The target is the Rieske iron-sulfur subunit of the cytochrome bc1 complex from Actinomycetota.

Target sequence: MSAVGGAGGGRTAVADVDASAPVGTVVPAELDGLPVTVVRHEGGWVVVDDECTHAACPFGADGEVFDGHVLACNCHGSEFDLRTGEVLLGPAERALTVRALAVVEGRLVVAGDGPADRP

Starting minibinder sequence: QNEIPEEQVEIMIHMAHRNIKKSGKKLSEEEAKEIIREGYLVARRYYLEGKEFPVIFKASMGRVRELLAQ

Modelled complex:
């Protein structure tokens, strides 16, 4: 059987998460076979790599949202802005890559990641 | 050397304030200081037992959250 080859226009579902879940929801998930963490902040849903950039503690287990948009790692207290990925408080020094998620038919998918949205 | 490094204390105090704010409780300055002091006492106990900072930090914040739940 031929593999599906040309799925560049499709959006990848990240997690089977209740899209009505409140601000502060933090859920471990996978994206393309890699561990990620899905987070609900006051501006919407995002996905970040699961590992904190300081010491690789998993956000799925040790992440917590404060102030509507701050993701804290409960290992060493690093904080990140979920809107931009920027470090707000060390010891971490590297920003997170933050990708917005859209809600499509009750599922979370990477927003604007289709071929039509890329240069 | 019997004291937790100041930078770690500052991190714990900062996180205690975040937990107090997240709790929604309206605390006086003295009530907040008492909760923070309680978290510090737990942290100091673990520190003197030779625990690493993630363990100390989680134990301290566990005490803070316990008090806020009362």

All structures and binding outcomes described here are computational predictions, and none has been measured.

The first variant makes the mutation R18->W in the starting design, which serves as the template, and predicted affinity falls sharply. In the template, R18 on binder helix 1 lies against target F66, V70 and E79 and forms a salt bridge with E79. Tryptophan offers a broad nonpolar surface but no charge to pair with that carboxylate, which may be why the variant cannot be placed reliably on the target.

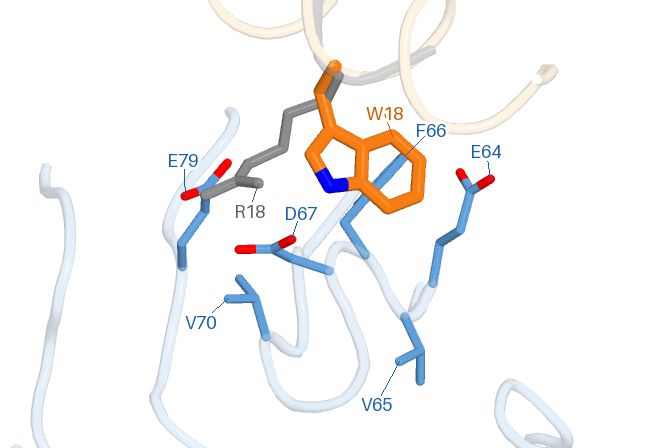
R18->W is overlaid on the template's pose, with the old side chain in gray, the new one in orange and target residues, including F66, V70 and E79, in blue. Here and below, any dashes link polar atoms that lie close in one sampled model; the text goes by what most predictions agree on, which may be fewer bonds.

With F57->D, predicted binding is much weaker. F57, on binder helix 3, rests on the target segment formed by N74, C75, H76 and G77. Aspartate replaces its ring with a short, charged group that is costly to shield from water, and no dependable binding arrangement emerges.

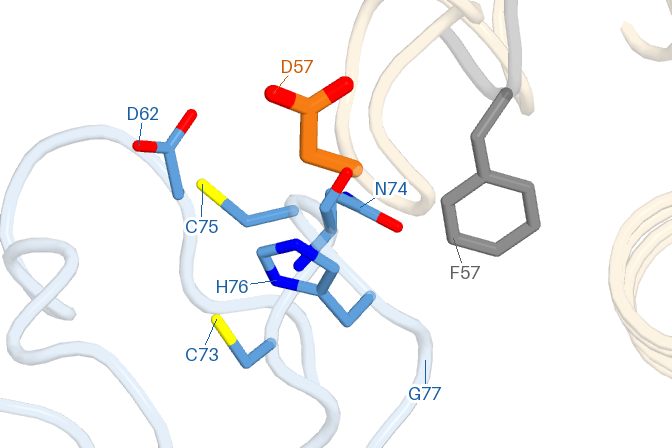
F57->D is superimposed on the template's pose beside target D62 and C73 through G77.

The conservative mutation F57->Y also brings a large fall in predicted affinity. Tyrosine still touches target N74 and G77 but loses the contacts that phenylalanine makes with C75 and H76. The side chains differ only by a hydroxyl, which suggests that the site has little tolerance for added length or polarity.

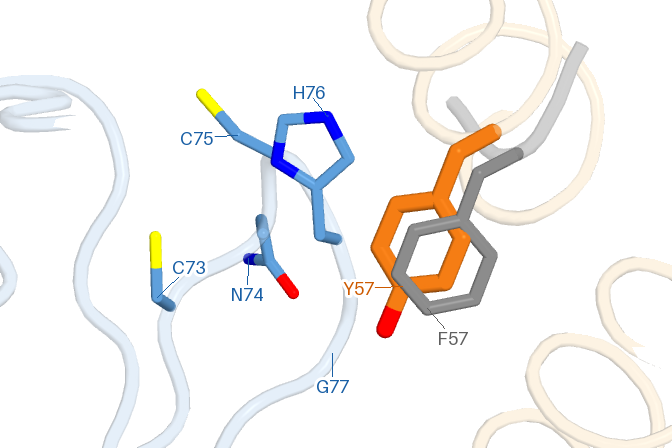
F57->Y is shown with target C73, N74, C75, H76 and G77.

Predicted binding is far weaker for R18->D, which yields no well-defined complex. Aspartate puts a negative charge where arginine pairs with target E79, and it is probably too short to cover target F66 and V70. The template keeps R18.

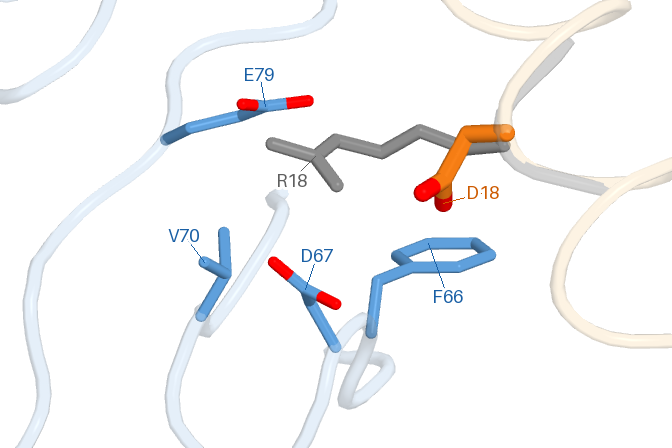
R18->D is laid over the template's pose near target F66, D67, V70 and E79.

F57->H makes predicted affinity fall steeply. Histidine hydrogen-bonds to the backbone of target C75 and touches C75 and H76, but does not retain phenylalanine's contacts with N74 and G77. Elsewhere, binder M15 shifts from target F66 to N74, and binder F53 leaves target H76. The new hydrogen bond apparently cannot compensate for a smaller, more polar ring.

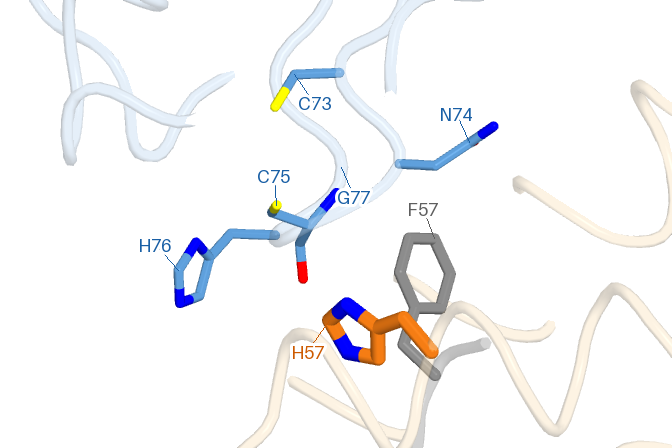
F57->H appears against the target segment from C73 to G77.

For R18->H, predicted binding is again much weaker, and the binder's placement is uncertain. Histidine is shorter than arginine and mostly uncharged near neutral pH. It is therefore unlikely to reproduce either the salt bridge with target E79 or the reach across target F66 and V70.

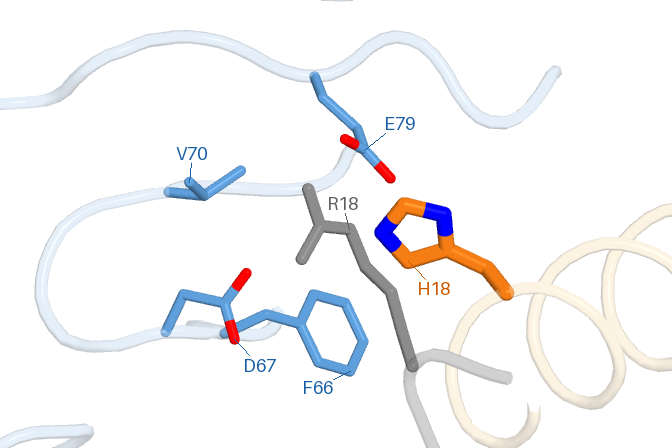
R18->H is drawn with target F66, D67, V70 and E79.

With F53->V, predicted affinity rises. Both side chains contact target H76 from binder helix 3, so this contact does not require an aromatic ring. Some packing disappears elsewhere: binder M15 with target F66, binder R18 with target E79, and binder F57 with target N74. A compact side chain may sit more comfortably beside H76, although the contacts alone do not explain the gain. This variant becomes the template.

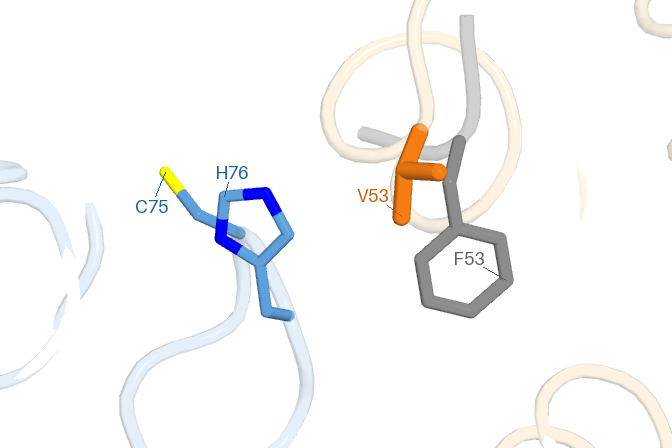
F53->V is shown next to target C75 and H76.

Adding M15->R makes predicted binding stronger. In the template, M15 on binder helix 1 simply leans on target N74. Arginine instead lies against target F66, hydrogen-bonds to N74 and to the backbone of C73 and G77, and forms a salt bridge with E79. Its charged guanidinium group, a versatile hydrogen-bond donor, seems well suited to this cluster of acceptors.

The surrounding packing changes too. Binder I11 gains contact with target G77, and binder R18 and F57 recover their packing against target E79 and N74, respectively, while binder H14 loses its packing against E79. The template now carries F53->V + M15->R.

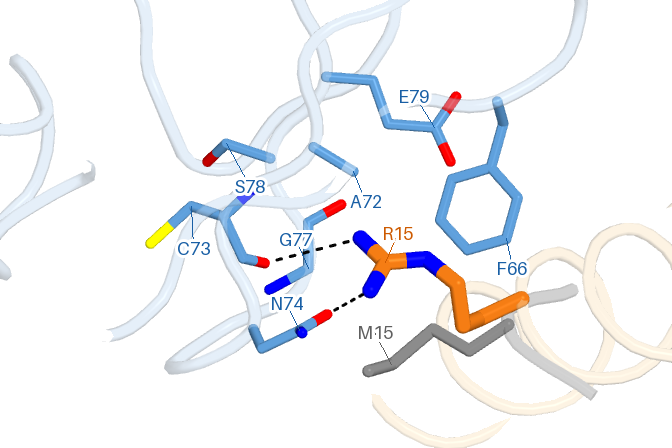
M15->R is surrounded by target residues including F66, C73, N74, G77 and E79.

Against this template, predicted affinity falls with V53->I. Isoleucine touches target H76 as valine does, so the contacts do not account for the difference. Since valine is also favored over phenylalanine, a reasonable inference is that extra bulk is unwelcome here. V53 is retained.

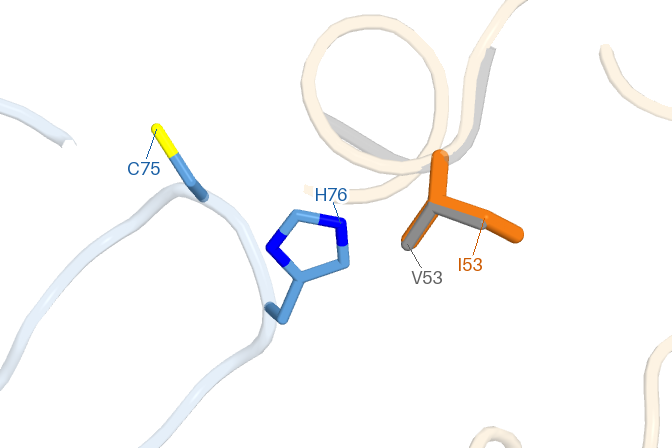
V53->I is drawn beside target C75 and H76.

R65->E gives much weaker predicted binding. R65, on binder helix 3, only grazes target E64, and glutamate makes no persistent target contact. Binder R18 gains a salt bridge with target D67, which does not rescue the variant. So little direct contact is lost that a longer-range effect is plausible, with the reversed charge disfavored near the acidic target E64.

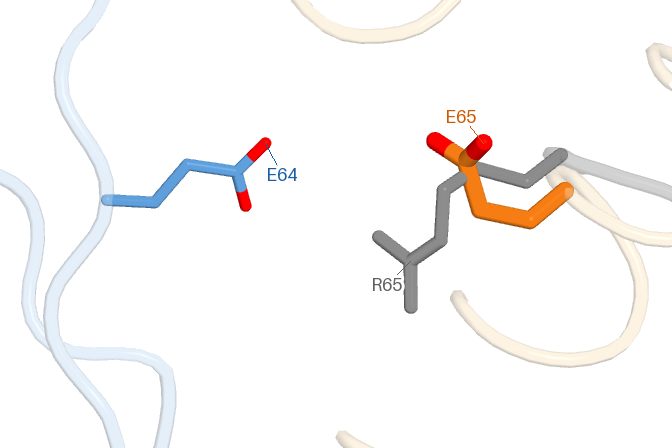
R65->E is shown with target E64.

Predicted affinity falls a long way with F57->N, and the variant has no reliable position on the target. In the current template, F57 covers target N74, H76 and G77. Asparagine is neutral, so the problem seen with aspartate probably goes beyond charge to the loss of a broad nonpolar face.

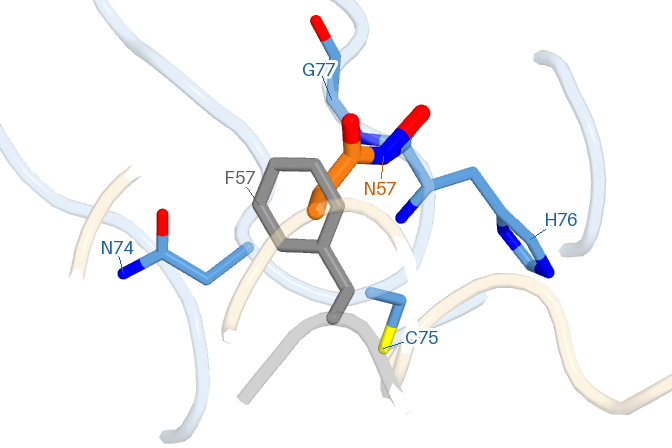
F57->N appears alongside target N74, C75, H76 and G77.

The charge reversal R18->E leaves predicted binding far weaker, with no convincing model of the complex. Glutamate is longer than aspartate but would likewise repel target E79, the salt-bridge partner of R18. Binder R15 also pairs with E79 in the template, yet its presence does not make this mutation tolerable.

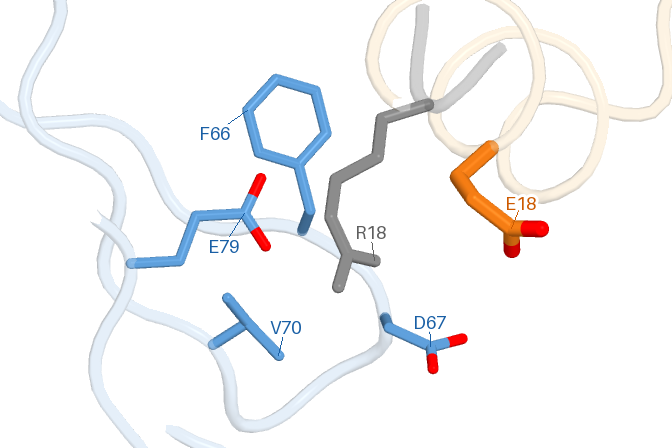
R18->E is overlaid on the template's pose with target F66, D67, V70 and E79.

H17->K causes a large fall in predicted affinity. Neither histidine nor lysine makes lasting contact with the target from this position on binder helix 1, and the only contact change is a new salt bridge between binder R18 and target D67. The contacts leave the result unexplained, but it shows that adding positive charge is not automatically helpful against an acidic site.

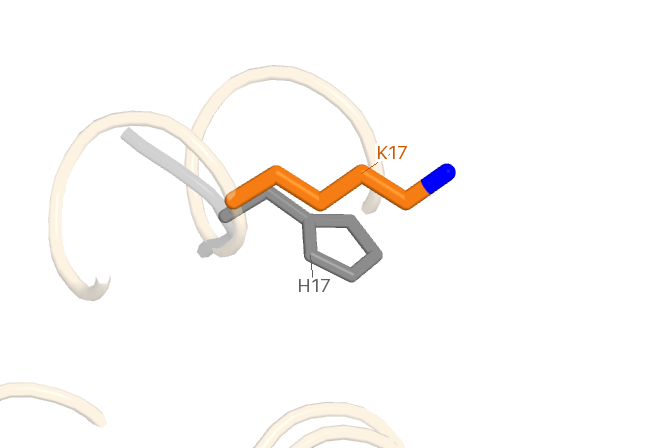
H17->K is shown on the binder, with no target residue near enough to draw.

With F57->A, predicted binding is much weaker and the docking arrangement becomes uncertain. Alanine removes the ring that lies on target N74, H76 and G77 without introducing a polar group. This supports the inference that the ring's own packing helps hold helix 3 on the target.

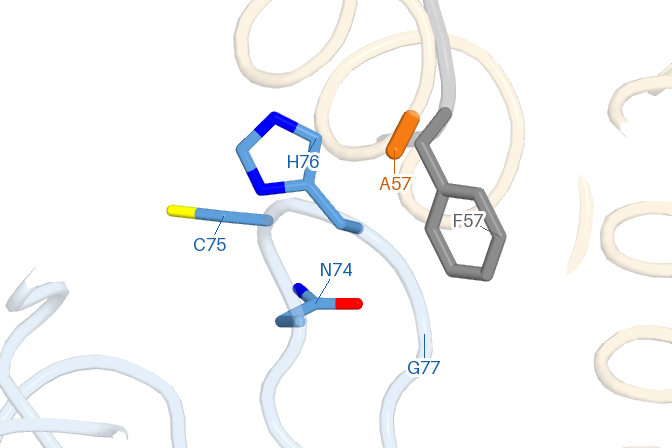
F57->A is drawn against target N74 through G77.

Predicted affinity falls with K58->H, though less severely. K58, on binder helix 3, forms a salt bridge with target D62 and rests against target N74. Histidine keeps that packing and hydrogen-bonds to D62 and the N74 backbone. These hydrogen bonds seem to be only a partial substitute for the charge pair, and the template keeps lysine.

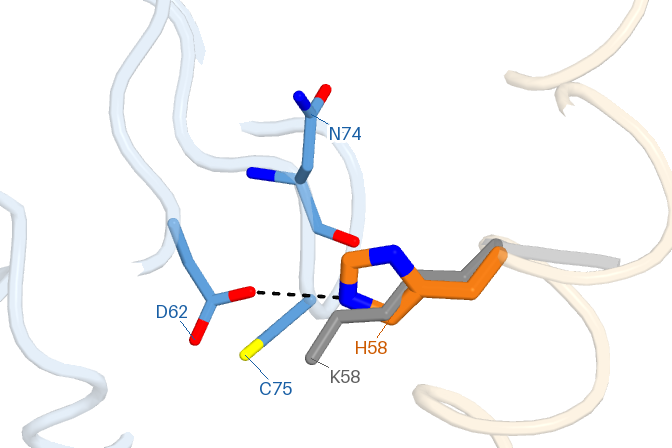
K58->H is shown with target D62, N74 and C75.

F57->Y, now made in the template carrying V53 and R15, again gives far weaker predicted binding. This time tyrosine touches the same target residues as phenylalanine, namely N74, H76 and G77. Binder R15 also gains packing against target E79, and binder R18 a salt bridge with target D67. The contacts offer no clear cause, although a poorly accommodated hydroxyl would fit the outcome in both templates.

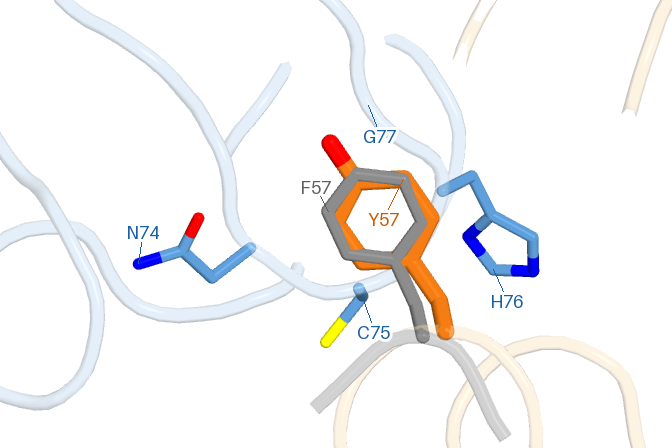
F57->Y is pictured beside target N74, C75, H76 and G77.

Q8->E leaves predicted affinity essentially unchanged. Neither glutamine nor glutamate engages the target consistently from this position early in binder helix 1, which may be why the added negative charge is tolerated. The mutation is not carried forward.

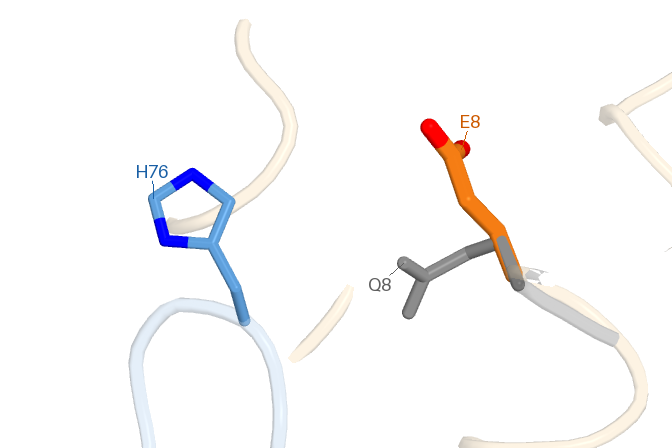
Q8->E is shown with target H76.

For F57->I, predicted binding is much weaker. Isoleucine keeps the contact with target H76 but loses those with N74 and G77, and binder R15 loses its hydrogen bond to the backbone of target C73. Hydrophobicity alone appears insufficient, probably because a branched side chain cannot cover this segment as a flat ring does.

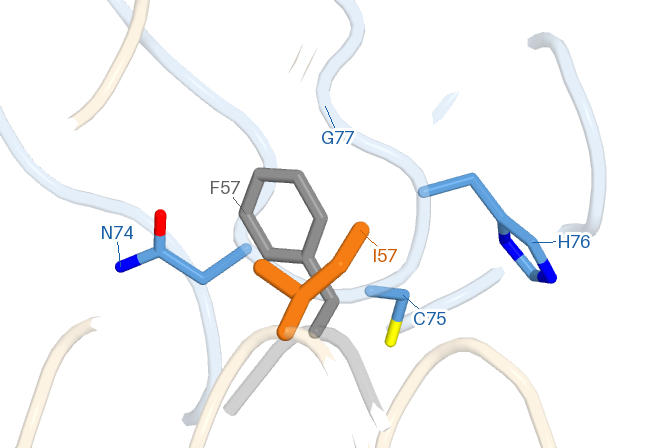
F57->I appears against target N74, C75, H76 and G77.

The best design overall carries F53->V + M15->R. Its predicted binding is far stronger than that of the starting design, and its interface is modelled with confidence.

Final sequence: QNEIPEEQVEIMIHRAHRNIKKSGKKLSEEEAKEIIREGYLVARRYYLEGKEVPVIFKASMGRVRELLAQ

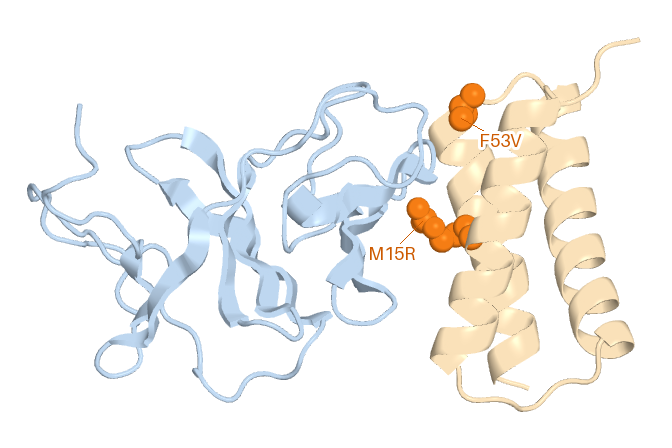
The whole final complex shows the target in pale blue and the binder in pale orange, with the side chains from F53->V + M15->R as orange spheres.

The predictions favor a binder that meets this target's acidic residues with well-placed positive charges and covers the segment around target H76 with closely fitting nonpolar side chains. On binder helix 1, this means arginine at positions 15 and 18. Both pair with target E79 and lie against F66, and R15 also reaches the target backbone at C73 and G77. Around them, binder K21 and K22 pair with target D67 and E64, respectively, binder I11 and H14 touch target L89, and binder N19 touches target F66, although no variant tests these supporting positions.

On binder helix 3, the predictions favor phenylalanine at position 57, a compact valine at 53 and a lysine at 58 to pair with target D62, with the untested binder P54 resting on target C75 and H76. They disfavor tryptophan, histidine or an acidic residue at binder position 18, the bulkier isoleucine or phenylalanine at 53, histidine at 58 and every replacement tried at 57, even tyrosine. They also favor keeping binder H17 and R65, where the mutations tried sharply lower predicted affinity despite little or no direct contact with the target.